Side-chain changes in an antibody Fv designed against a DUF433 protein

The target was a DUF433 domain-containing protein from the Patescibacteria group: MKSNIVKDPDILEGTPVVLGTRIPVSRILFLFKQGYTIDEISLEYPQLSEKIVASVLEEIAENYGSKTA

The starting Fv, numbered sequentially along each chain (H: heavy, L: light, target residues unprefixed), was: VH: QVELVQSGAEVKKPGESLKISCKGSGYNFEPHVVGWVRQAPGKGLEWMGIISPSNSGKRYSPSFQGQVTISADKSISTAYLQWSSLKASDTAMYYCARRDEDLPGTSFDYWGQGTLVTVSS VL: DIALTQPASVSGSPGQSITISCTGTSSDFGGLNFLSWYQQHPGKAPKLMIYEVSKRPSGVSNRFSGSKSGNTASLTISGLQAEDEADYYCSSLAVKSKRMVFGGGTKLTVL

All structures and effects on binding were computed rather than measured, with each outcome reflecting how a predicted interface was rated.

(1) L:K98A, in CDR-L3, was predicted to bind far worse than the starting design. The lysine had formed a salt bridge with E40, packed against Y36 and E40, and hydrogen-bonded to the G35 backbone. The variant could not be placed reliably, presumably because alanine lacks the reach and charge for these interactions.

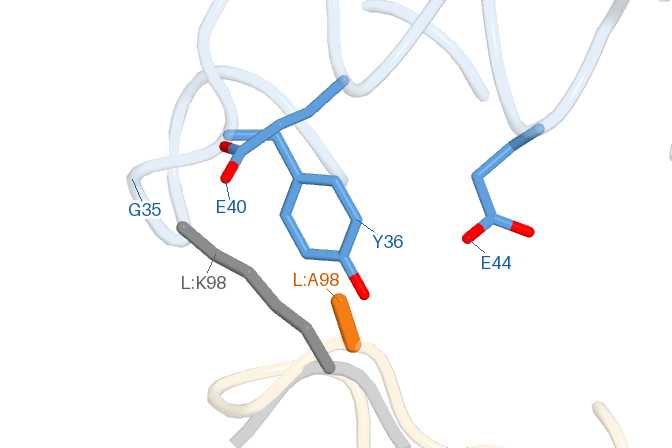
L:K98A, with the variant laid onto the earlier pose, shows the old side chain in gray, the new in orange, and target residues G35, Y36, E40 and E44 in blue. Only one of the repeated predictions is pictured each time, with dashes for its possible hydrogen bonds; the text counts only contacts that most of the models share.

(2) H:E101L, in CDR-H3, left predicted binding about the same. Leucine rested against Q47, which glutamate had only grazed, and neighbouring H:D102 gained packing with R22. The added contact brought no evident advantage, and the glutamate was retained.

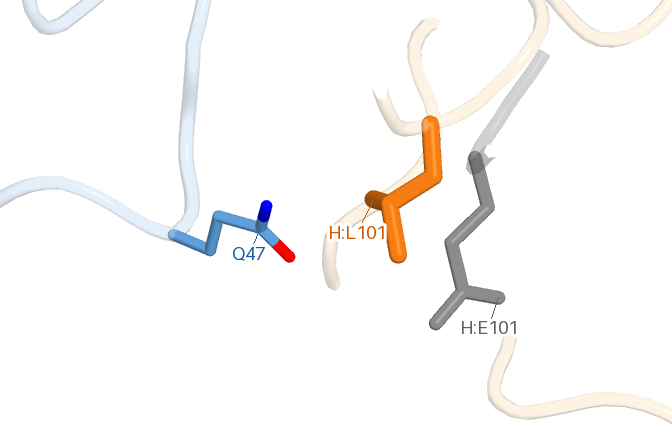
H:E101L is shown beside target residue Q47.

(3) L:K98V was predicted to destabilize the complex greatly, and no dependable binding mode emerged. Valine offers more nonpolar surface than alanine but is still short and uncharged, suggesting that hydrophobicity alone could not replace the lysine's reach to G35 and E40.

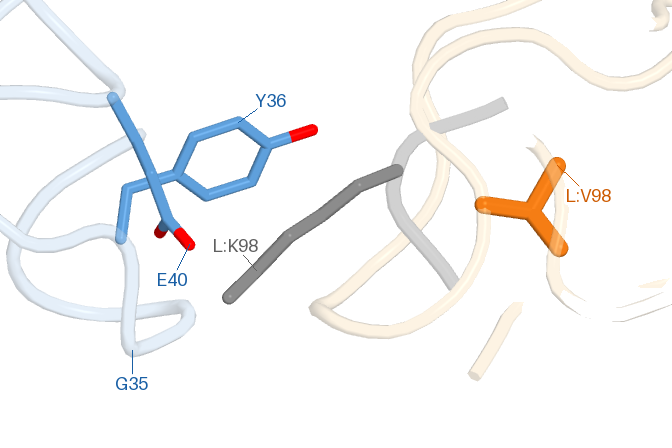
L:K98V is shown with target residues G35, Y36 and E40.

(4) H:D102Y, in CDR-H3, came out ahead in the prediction and became the best design so far. Aspartate had scarcely reached R22, whereas tyrosine packed against L12 and R22 and made a backbone hydrogen bond to R27. Elsewhere, H:P31 engaged Q47 and H:V33 met E44, while H:I50 lost its packing with L43 and L:V95 its backbone bond to Y36. The ring plausibly suited the nonpolar parts of L12 and R22, although the wider rearrangement may also have contributed.

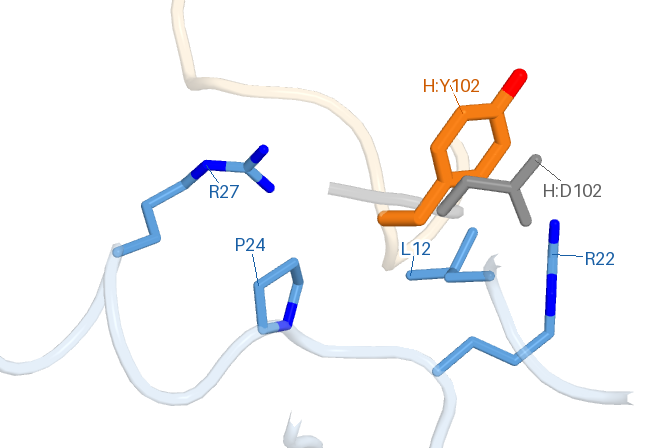
H:D102Y is shown with target residues L12, R22, P24 and R27, the old binder laid onto the new pose.

(5) H:P104D, also in CDR-H3, was inferior by the score to design 4. Proline had lain against R27, but aspartate only brushed R27 and Y45. The new contacts of H:P31 and H:V33 disappeared, although H:I50 regained L43. Proline's packing and rigidity probably mattered more than a negative charge near R27.

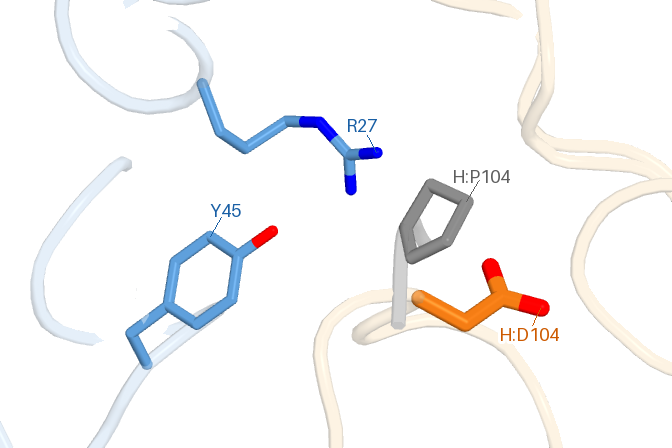
H:P104D is shown with target residues R27 and Y45.

(6) With L:F34Q, in CDR-L1, the prediction was essentially level with the best design so far. Phenylalanine had covered the helical residues R27 and F30, and glutamine kept only F30. An aromatic ring therefore seemed dispensable, but the change was not carried forward.

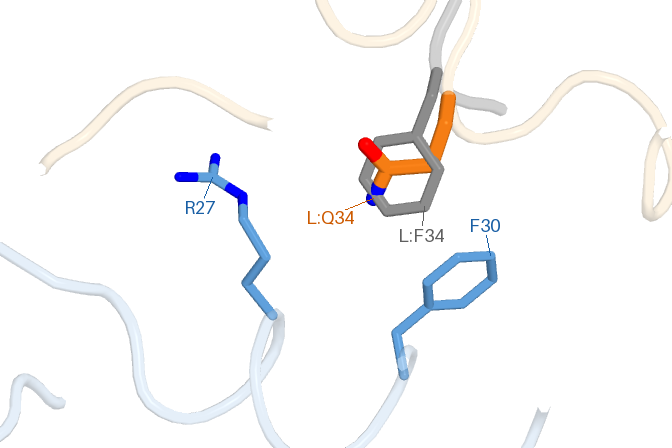
L:F34Q is shown with target residues R27 and F30.

(7) H:I50K, in CDR-H2, was predicted to bind worse. Isoleucine had made marginal contact with L43 and E44. Lysine formed a salt bridge with E44, but H:R59 lost its own bridge to that residue and its packing with L43, and H:V33 lost E44. The added charge apparently competed for a glutamate that already had partners.

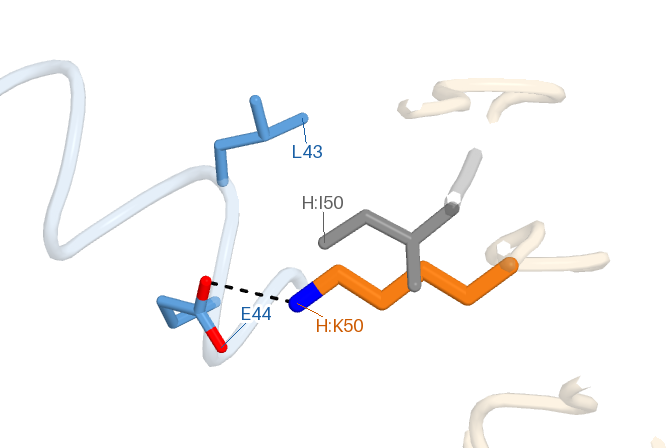
H:I50K is shown with target residues L43 and E44.

(8) H:Y102R came out far behind design 4 in the prediction. Whereas tyrosine had engaged L12, R22 and R27, the arginine variant had no credible placement. Repulsion from the two target arginines was a likely cause.

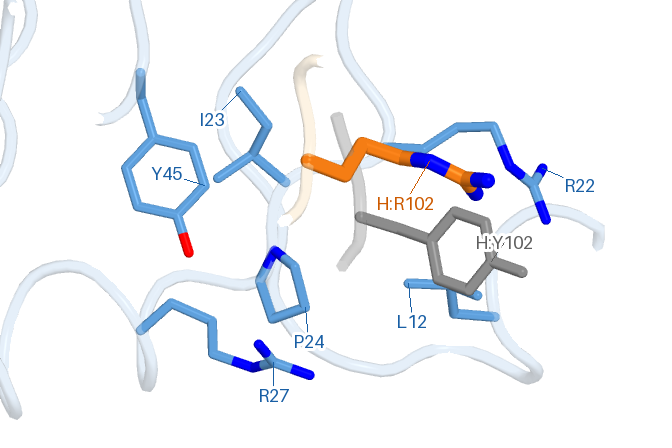
H:Y102R is shown with target residues including L12, R22 and R27.

(9) H:P31D, in CDR-H1, was predicted to stabilize the complex and joined H:D102Y in the best design so far. Aspartate preserved the packing with Q47 but lost proline's backbone hydrogen bond to it, while H:S52 gained contact with L43. These contacts did not clearly explain the gain; removing proline may have let the loop settle differently.

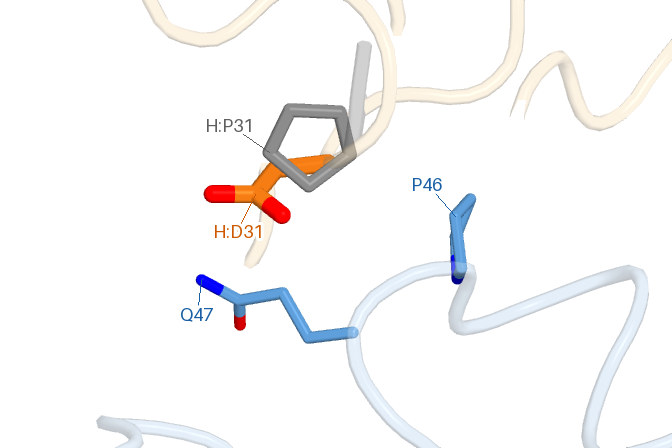
H:P31D is shown with target residues P46 and Q47.

(10) H:Y102D, which restored the original residue, scored about the same as design 9. Tyrosine's contacts with L12, R22 and R27 gave way to a backbone hydrogen bond to R22, and H:P104 gained packing with P24. Tyrosine's earlier advantage thus seemed to depend on context, which now included H:D31. The tyrosine was kept.

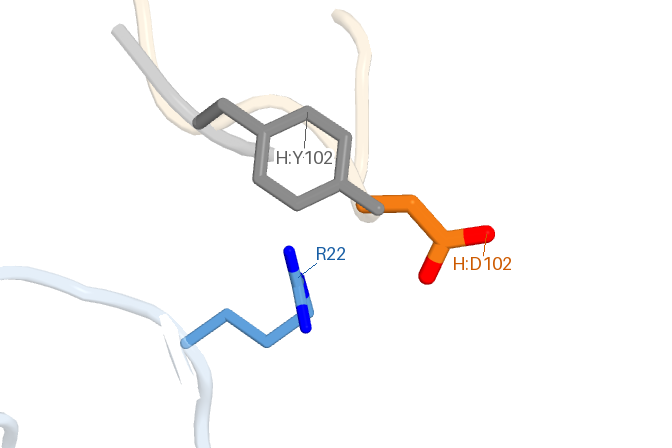
H:Y102D is shown with target residue R22, the old binder laid onto the new pose.

(11) For H:S52I, in CDR-H2, the prediction was much worse binding. Serine had fitted against L43, and with isoleucine the arrangement of the complex became uncertain. There may have been too little room for a larger, branched side chain.

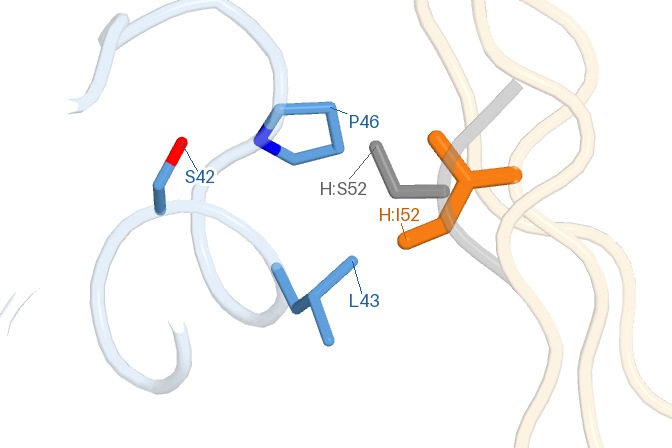
H:S52I is shown with target residues S42, L43 and P46.

(12) L:V95L, in CDR-L3, was far inferior by the score. Leucine retained valine's packing with F30 and Q34 but lost the backbone hydrogen bond to Y36, while H:R99 gained packing with E44. Because design 4 had improved despite losing the same bond, the contacts did not account for so large a decline.

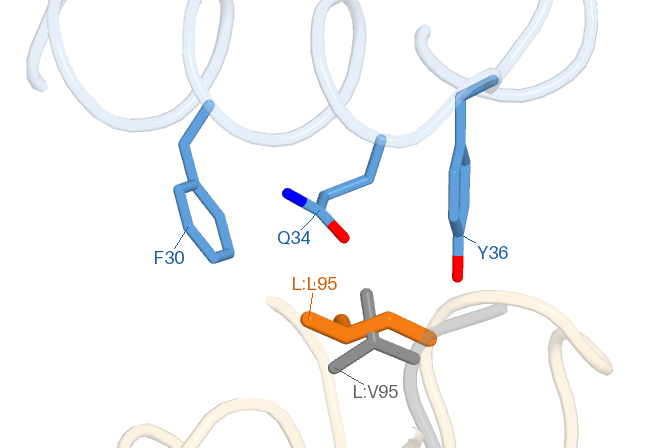
L:V95L is shown with target residues F30, Q34 and Y36.

(13) L:K98H fell behind the best design so far in the prediction. Histidine still lay against Y36 and E40, but a hydrogen bond replaced the salt bridge to E40. Alongside the larger losses with alanine and valine in the starting background, this suggested that both reach and positive charge contributed.

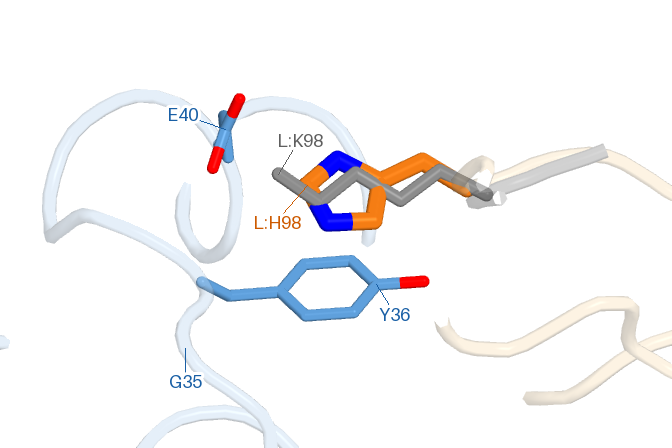
L:K98H is shown with target residues G35, Y36 and E40.

(14) L:F34R was predicted to destabilize the complex severely. The binder adopted a different pose: where phenylalanine had contacted F30, arginine packed against Y36, hydrogen-bonded to the G35 backbone and formed a salt bridge with E40. Unlike neutral glutamine, it may have been repelled by R27 and drawn toward the acidic site that L:K98 had used.

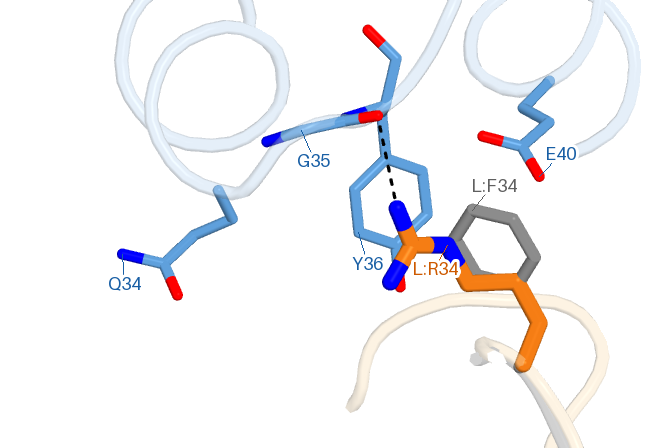
L:F34R is shown with target residues Q34, G35, Y36 and E40, the old binder laid onto the new pose.

(15) H:G105P, in CDR-H3, was predicted to bind far better than design 9 and was kept. Glycine had hardly touched E44, whereas proline packed against both L31 and E44. In addition, H:D100 gained a salt bridge with R22 and L:L93 met Y36, although L:V95 lost F30. The ring probably filled space between these helical residues and held the loop in a favorable shape.

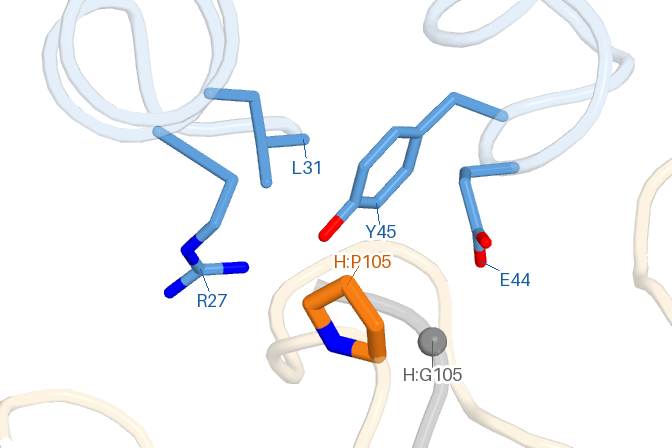
H:G105P is shown with target residues R27, L31, E44 and Y45.

The best design overall combined H:P31D, H:D102Y and H:G105P, had a confidently modelled interface, and was predicted to bind far better than the start: VH: QVELVQSGAEVKKPGESLKISCKGSGYNFEDHVVGWVRQAPGKGLEWMGIISPSNSGKRYSPSFQGQVTISADKSISTAYLQWSSLKASDTAMYYCARRDEYLPPTSFDYWGQGTLVTVSS VL: DIALTQPASVSGSPGQSITISCTGTSSDFGGLNFLSWYQQHPGKAPKLMIYEVSKRPSGVSNRFSGSKSGNTASLTISGLQAEDEADYYCSSLAVKSKRMVFGGGTKLTVL

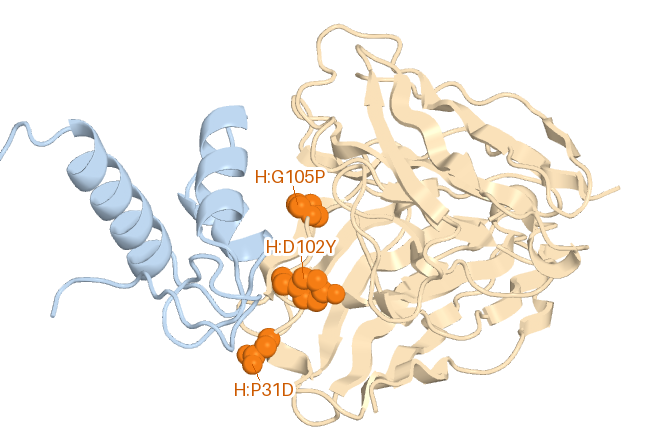
The whole final complex is shown with the target in pale blue, the binder in pale orange, and side chains differing from the start as orange spheres.

Taken together, the predictions favored matched charges around a closely packed CDR-H3. In the final model, L:K98 paired with E40, H:R59 and H:R99 with E44, H:D100 with R22, and L:E52 with R27. Of these binder positions only L:98 was varied, and it called for a long, positive side chain. Prolines were preferred at H:104 and H:105, against R27, L31 and E44, as were aspartate at H:31 beside Q47, a small serine at H:52 and a compact valine at L:95. Position H:102 accepted tyrosine or, with H:D31 present, aspartate, and L:34 accepted phenylalanine or glutamine. The predictions disfavored arginine near R22 and R27, a competing lysine at H:50, added bulk at H:52 or L:95, and loss of the salt bridge to E40.